# Editing a minibinder against a Dyadobacter response regulator

The target is a response regulator from Dyadobacter, or possibly one domain of it.

Target sequence: MINNPIVIADDDADDRAMMVAALNKVFSDDQRIIQFPGGSELLTLVLELITMPRIILLDMVMPRFSGIEILTKLRANKSLENVPIVLLSGDKYNLDLAIQARADGFYSKPTNIDGFMEVAADIKRLFLSTHQC

Starting binder sequence: SESVKEFRFGFLLMKSELRKLDRRARARGRPVSREDAEAFLRDMLEIMGKALPGNPEFERFARLIDENLDEFYSLDTPEQVALLERLAAEAIRQ

Modelled complex:
């Protein structure tokens, strides 16, 4: 559970770096974080992971496949049915699509490190309680 | 309940958008204007209404916001977030 990786897919290297920095500040030093520059890379490698992801964080807008398309493909994998999947979006108008695709969270994508810190803290509190289940 | 879970999901986005609006305003050296706060509420209530058709928690939440507009516009953003959280909790309690 704690040793399971946090997985992030975001094609924007600066946003991805800020999210990783925020996660490192909010979580312990031994929390594994696996990052992907896109949804195709995530799909390929998540299906080959020996250890299930603790949570998957998806950017909504990525080349080739949107975060909604990736989410739909991940939800089709029964092995991942209990893994939280959270979307970050610069486009708030896709709330209904995120609900229909069974995302577990939907955040407005931040533009600076302070915003990513808020998202990371929220994710830890809401989705990754050490005493849940 | 399922309706409560869907409302909470939409409310999470609403809070995230308000905090983002505040960060933009502070980067420009001033608080969120009344005009921007009005546009925020209009846009988010429309988005949530389309995503949550017939959701009783959202319908109550929207009425509570309408009843508290003067207070909302009088507050700085941290207090605005707290007010929205209070109104959302009330909407869930029925």

Every structure and outcome here is predicted, and none rests on a binding measurement.

## 1. Positions 17, 23 and 48

The starting binder is the first reference, the best design so far. What happens when it receives serine in place of Glu17, histidine in place of Arg23 and phenylalanine in place of Met48?

Predicted binding is essentially unchanged, and the reference stays. In the binder's first helix, Ser17 only grazes target Lys92 and Ser108, losing the glutamate's hydrogen bond to Ser108. His23 trades a salt bridge with target Glu118 for a hydrogen bond, and Phe48, in the second helix, makes no lasting contact. A new salt bridge from binder Lys15 to target Asp122 may offset the losses.

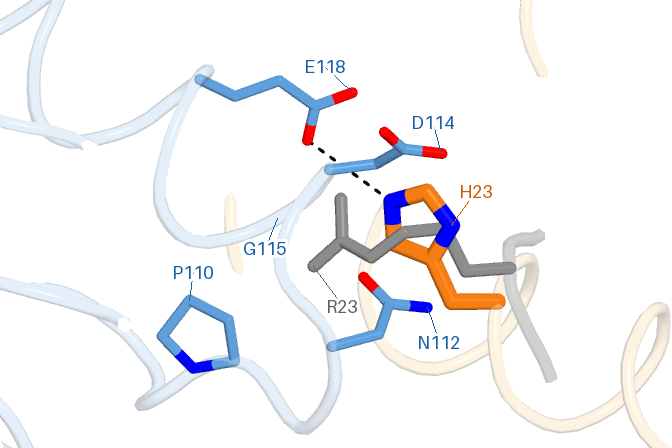
Histidine (orange) in place of binder Arg23 (gray), with target residues in blue, including Gly115 and Glu118. The close-ups each come from a single predicted structure, whose polar contacts are dashed; the description keeps to bonds found in a majority of the models.

## 2. Positions 6, 17 and 51

How does the binder fare with aspartate in place of Glu6, arginine in place of Glu17 and glutamine in place of Ala51?

The variant is predicted to bind worse and is dropped. In the reference, Glu6 rests on target Ile99, Glu17 on Lys92 and Ser108, and Ala51 on Leu95 and Asp96. The variant has no reliable placement on the target. Arginine could repel Lys92, or glutamine could crowd the second helix's contact, but neither edit is isolated.

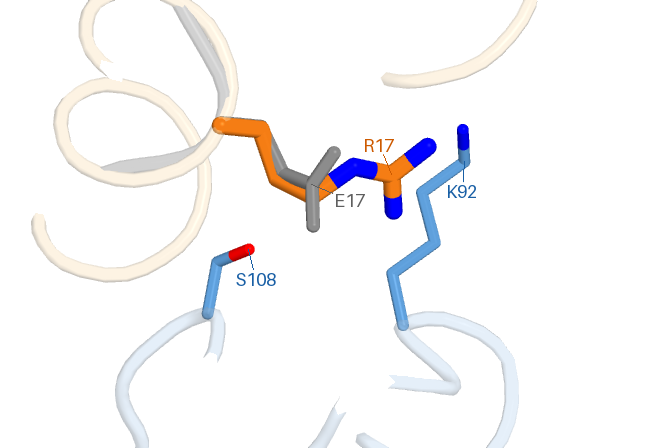
Arginine in place of binder Glu17 near target Lys92 and Ser108, with the variant laid onto the reference's pose.

## 3. Positions 16, 17 and 44

What follows from histidine in place of Ser16, glycine in place of Glu17 and tyrosine in place of Met44?

Computed binding goes down, so the reference stands. Binder Ser16 lay against target Tyr107 and Ser108, hydrogen-bonding to the latter's backbone, while Met44 only brushed target Lys92. The new arrangement is uncertain. Histidine may be too large beside this target strand, and glycine tends to loosen a helix.

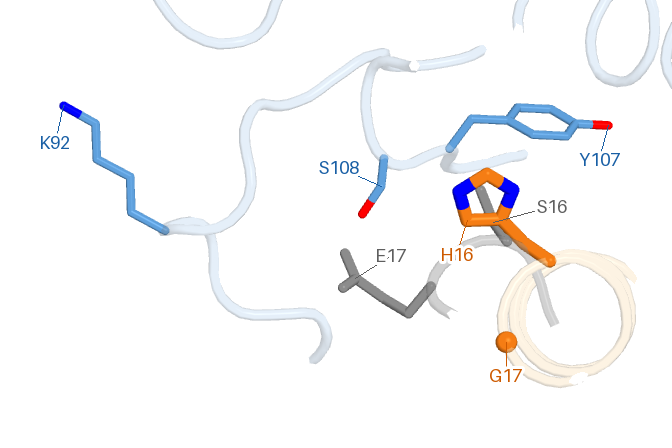
Histidine in place of binder Ser16 and glycine in place of Glu17, near target Lys92, Tyr107 and Ser108.

## 4. Positions 12, 16 and 17

Suppose the binder has methionine in place of Leu12, alanine in place of Ser16 and aspartate in place of Glu17. How does the complex respond?

These edits are predicted to destabilize it and are not kept. Binder Leu12 sat against target Tyr107, but the variant's contacts cannot be read with confidence. Alanine lacks Ser16's hydroxyl and aspartate is shorter than glutamate, so both hydrogen bonds to target Ser108 may be at risk.

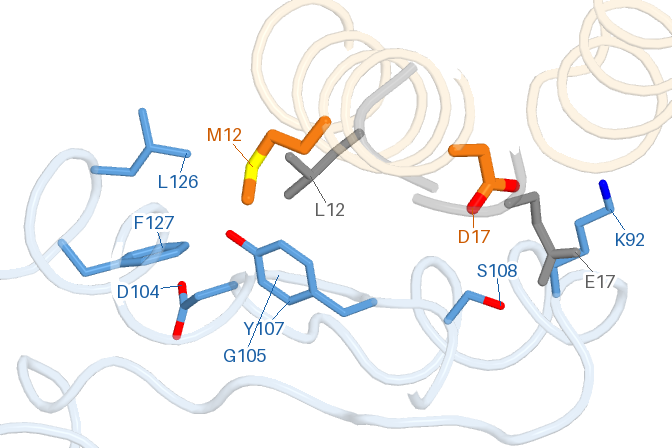
Methionine in place of binder Leu12 and aspartate in place of Glu17, with target Lys92, Tyr107 and Ser108 among the residues drawn.

## 5. Position 69

What does alanine in place of Leu69, in the binder's third helix, do?

It leaves computed binding about level, and the reference is retained. Neither side chain makes a sustained contact with the target, which probably explains the indifference.

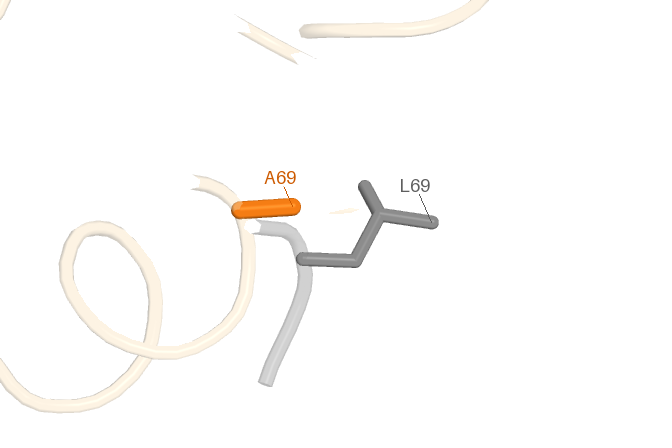
Alanine in place of binder Leu69, with no target residue near enough to draw.

## 6. Positions 10, 12 and 13

What comes of alanine in place of Gly10, methionine in place of Leu12 and alanine in place of Leu13, all in the binder's first helix?

The combination is predicted to strengthen binding and becomes the reference. Met12 keeps the contact with target Tyr107 and also reaches Gly105 and Phe127. Ala13 still touches target Leu95 and Phe106 but gives up Lys92 and Ser108, and Ala10, like the glycine, only skims Leu95. Binder Lys20 and Met44 settle against target Ser108 and Lys92, respectively, while Ser16 and Glu17 lose packing on Ser108.

Methionine's reach and alanine's preference for helices could both contribute, though no edit can take the credit alone.

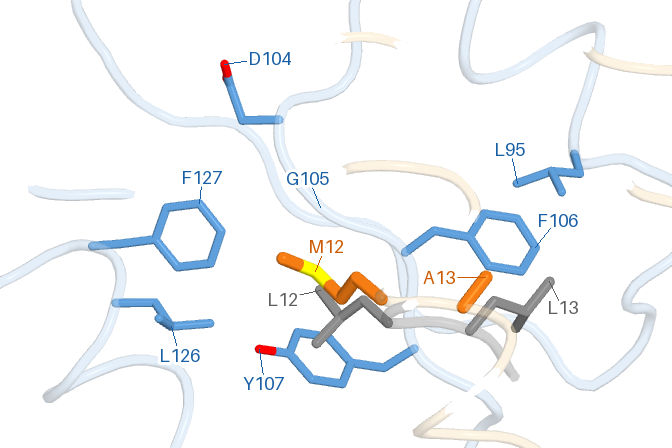
Methionine in place of binder Leu12 and alanine in place of Leu13, near target Leu95, Phe106, Tyr107 and Phe127.

## 7. Position 12

On this new reference, what is the effect of threonine in place of Met12?

Computed binding drops sharply, and methionine stays. It spanned target Gly105, Tyr107 and Phe127, whereas the threonine variant finds no dependable pose. With the helix seated as it is in this reference, a short side chain may be unable to reach that surface.

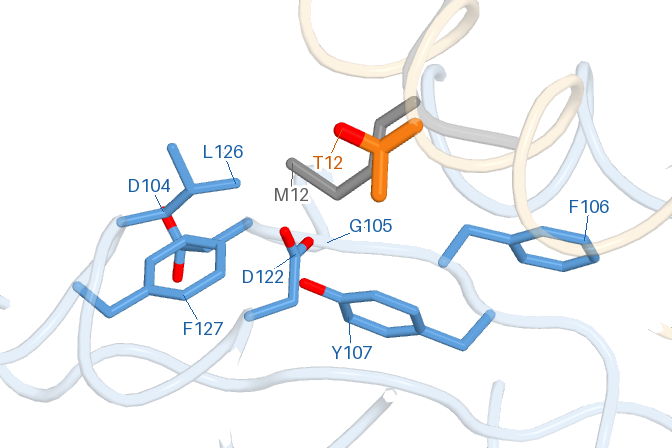
Threonine in place of binder Met12, near target Gly105, Tyr107 and Phe127.

## 8. Positions 10, 12 and 23

Where do serine in place of Ala10, alanine in place of Met12 and histidine in place of Arg23 lead?

They are computed to be strongly unfavorable and are discarded. No trustworthy pose emerges. The edits remove the side chains that covered target Tyr107 and Phe127 and formed a salt bridge with Glu118. Since His23 was tolerated in variant 1, shortening binder position 12 is a plausible cause, although Ser10 may share the blame.

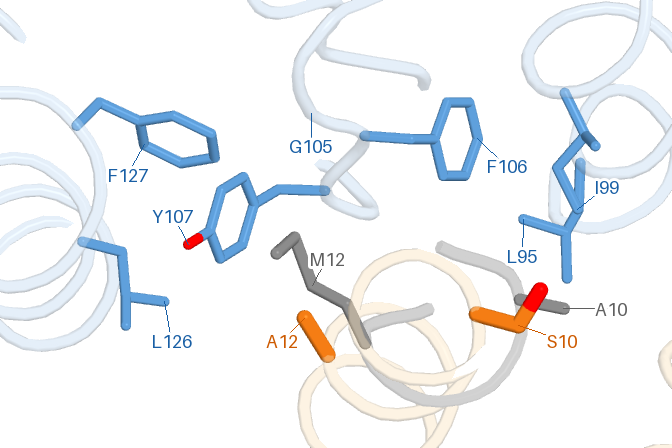
Alanine in place of binder Met12 and serine in place of Ala10, near target Leu95, Tyr107 and Phe127.

## 9. Position 10

How does valine in place of the binder's Ala10 compare?

It is predicted to weaken binding, so alanine remains. Alanine lightly touched target Leu95, while valine presses against Ile99. That hydrophobic contact does not explain the decline. Valine's branched side chain may suit the helix less well.

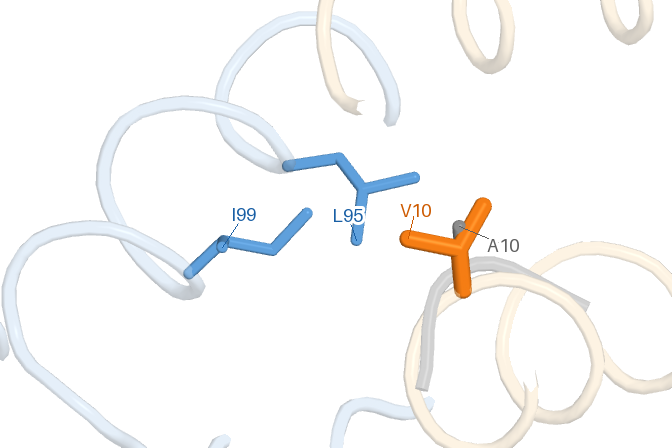
Valine in place of binder Ala10, beside target Leu95 and Ile99.

## 10. Position 20

What happens with tyrosine in place of Lys20, farther along the binder's first helix?

The variant is predicted to bind worse, and lysine is kept. Lys20 lay against target Ser108, but with tyrosine the binder's placement is unresolved. A rigid ring may fit this polar spot less easily than a flexible, charged chain.

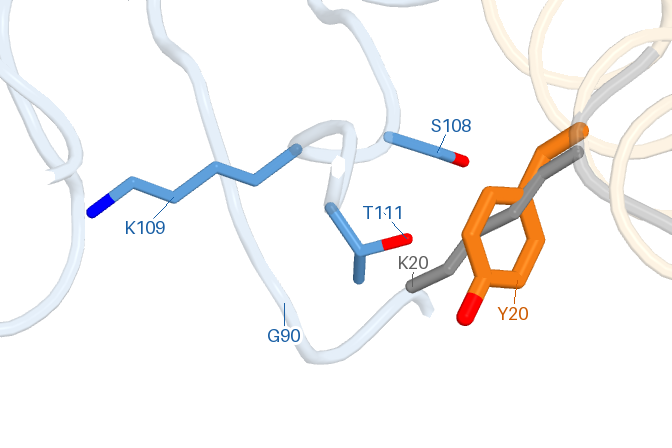
Tyrosine in place of binder Lys20, near target Ser108, Lys109 and Thr111.

## 11. Position 19

What about glutamine in place of the binder's Arg19?

This edit is computed to be unfavorable and is left behind. Arg19 made only glancing contact with target Glu118, and the variant has no well-defined pose. So slight a contact explains little, but removing a positive charge near an acidic patch could cost longer-range attraction.

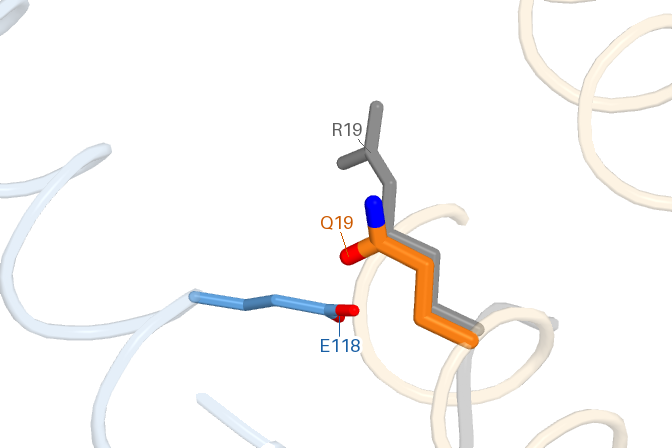
Glutamine in place of binder Arg19, near target Glu118.

## 12. Position 9

How does the complex take tyrosine in place of the binder's Phe9?

The edit is predicted to destabilize it severely, and the reference holds. Phe9 nestled among target Leu95, Ala98, Ile99 and the stretch from Ala103 to Phe106. The tyrosine variant cannot be placed with confidence. A hydroxyl at the ring's far end may find neither room nor a partner there.

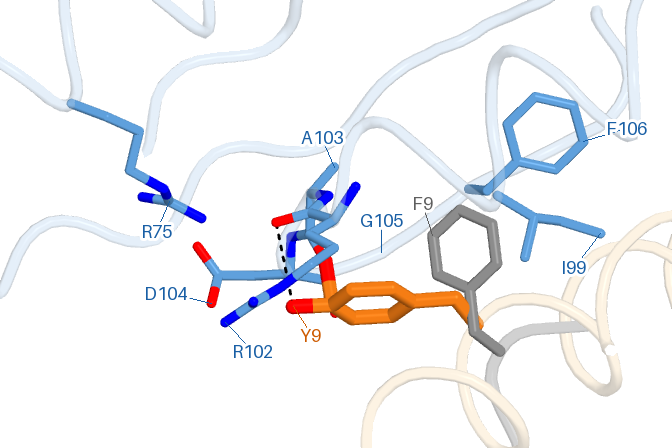
Tyrosine in place of binder Phe9, with target Ile99 and Arg102 through Phe106 among the residues drawn.

## 13. Position 13

What results from tyrosine in place of the binder's Ala13?

Computed binding hardly moves, and alanine is retained. Tyrosine keeps the contacts with target Leu95 and Phe106 and adds Tyr107 and Ser108. However, binder Glu17 shifts toward Ser108 and loses a salt bridge it had with target Lys92, while binder Lys20 stops packing on Ser108. The gains and losses may cancel.

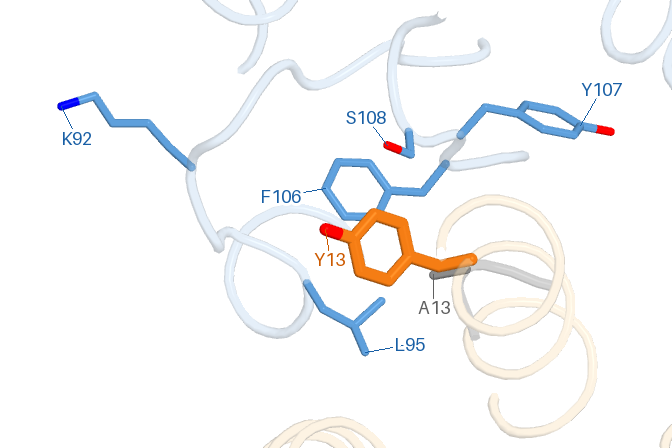
Tyrosine in place of binder Ala13, near target Lys92, Leu95 and Phe106 through Ser108.

## 14. Positions 6, 47 and 51

How do glutamine in place of Glu6, phenylalanine in place of Ile47 and glycine in place of Ala51 play out?

Predicted binding falls steeply, and none is adopted. Binder Glu6 leaned on target Ile99, while Ile47 and Ala51 together covered target Lys92, Tyr93, Leu95 and Asp96. The variant offers no firm pose. A bulkier ring and a missing methyl group could spoil the second helix's fit, but the individual effects are unknown.

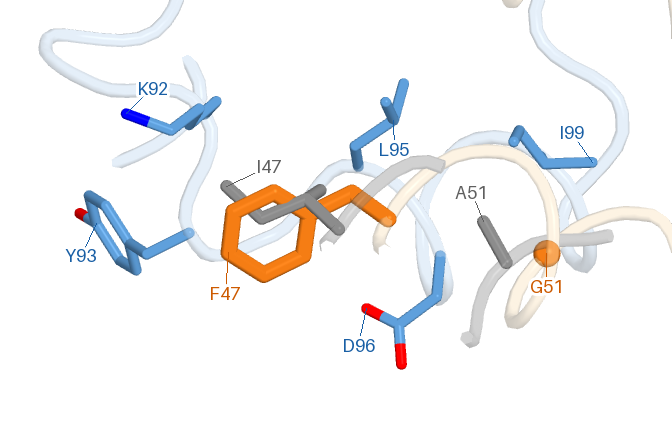
Phenylalanine in place of binder Ile47 and glycine in place of Ala51, near target Lys92, Tyr93, Leu95 and Asp96.

## 15. Position 9

What is the result of threonine in place of the binder's Phe9?

The variant is predicted to bind far better and becomes the reference. Threonine gives up much of the ring's packing but still touches target Ile99 and Gly105, and it hydrogen-bonds to the backbone of Ala103. Binder Ala13 gains a backbone-to-backbone hydrogen bond with target Phe106, Ala10 now packs against Leu95, and Met12 reaches Leu126. These outweigh, it seems, the loss of Glu17's salt bridge and the packing by binder Lys20 and Met44.

The smaller residue probably lets the helix settle closer to the target's strand. Its hydroxyl also sits near the binder's backbone, quite unlike tyrosine's.

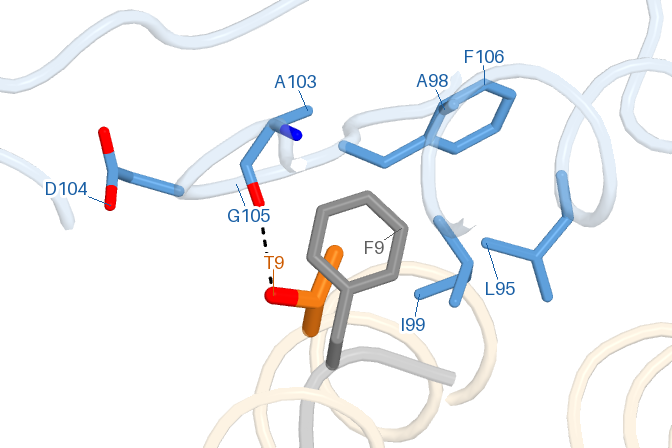
Threonine in place of binder Phe9, near target Leu95, Ile99 and Ala103 through Phe106.

## 16. Position 12

With Thr9 present, what does threonine in place of the binder's Met12 do?

Computed binding goes up, and the edit is carried forward. Methionine lay on target Tyr107, Leu126 and Phe127. Threonine packs against Gly105 and Tyr107 and hydrogen-bonds to the backbone of Phe106. Binder Thr9 adds packing on target Ala103, and binder Arg19 forms a salt bridge with target Asp122, though it also nears the like-charged Arg125. Binder Ser16 and Glu17 pack less against target Ser108.

The same edit was strongly unfavorable in variant 7, and the two backgrounds differ only at position 9. Removing the phenyl ring may bring Thr12 within reach of the target's backbone.

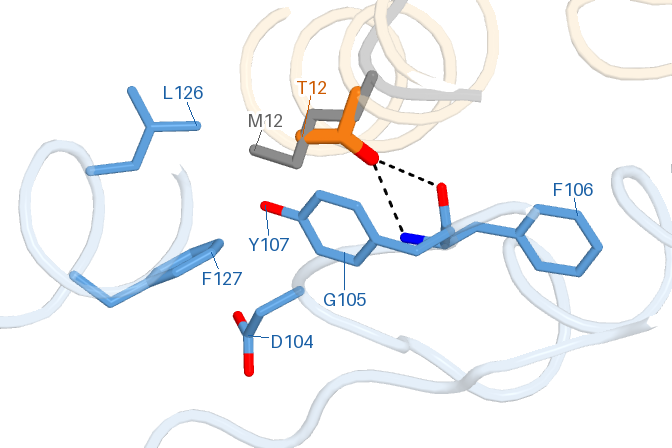
Threonine in place of binder Met12, near target Gly105, Phe106, Tyr107, Leu126 and Phe127.

## The best design and what the target favors

Variant 16 is the best overall, with a confidently modelled interface and much stronger predicted binding than the start. It carries threonine in place of both Phe9 and Leu12, and alanine in place of both Gly10 and Leu13.

Final binder sequence: SESVKEFRTAFTAMKSELRKLDRRARARGRPVSREDAEAFLRDMLEIMGKALPGNPEFERFARLIDENLDEFYSLDTPEQVALLERLAAEAIRQ

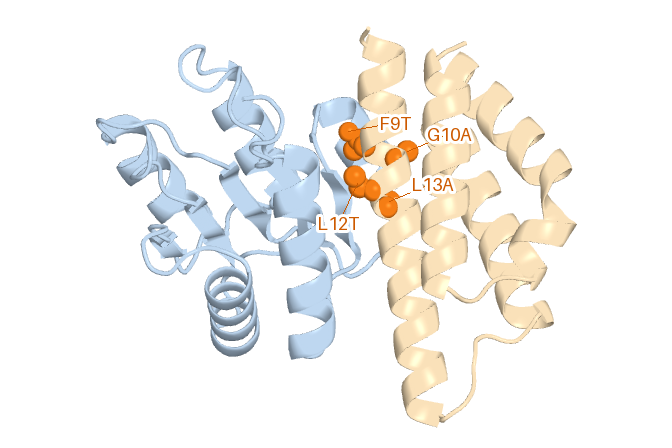
The final complex, with the target pale blue, the binder pale orange and side chains that differ from the start as orange spheres.

The predictions favor a first helix that lies along target Ala103 through Ser108 and bonds to its backbone. Binder Thr9 bonds to Ala103 and Asp104, Thr12 and the backbone of Ala13 to Phe106, and Ser16 to Ser108. Small hydroxyl-bearing residues suit positions 9 and 12 together, while alanine serves at 10 and 13.

Around this core, the favored design keeps binder Ile47, Ala51 and Leu52 as nonpolar cover over the target surface around Leu95 and Ile99, though none was tested alone. Positive side chains at binder positions 15, 19 and 23 meet target Glu118 and Asp122, and binder Glu2 and Glu85 pair with target Arg102 and Arg125.

The predictions argue against tyrosine at binder positions 9 or 20, valine at 10, glutamine at 19, and shortening position 12 while Phe9 remains.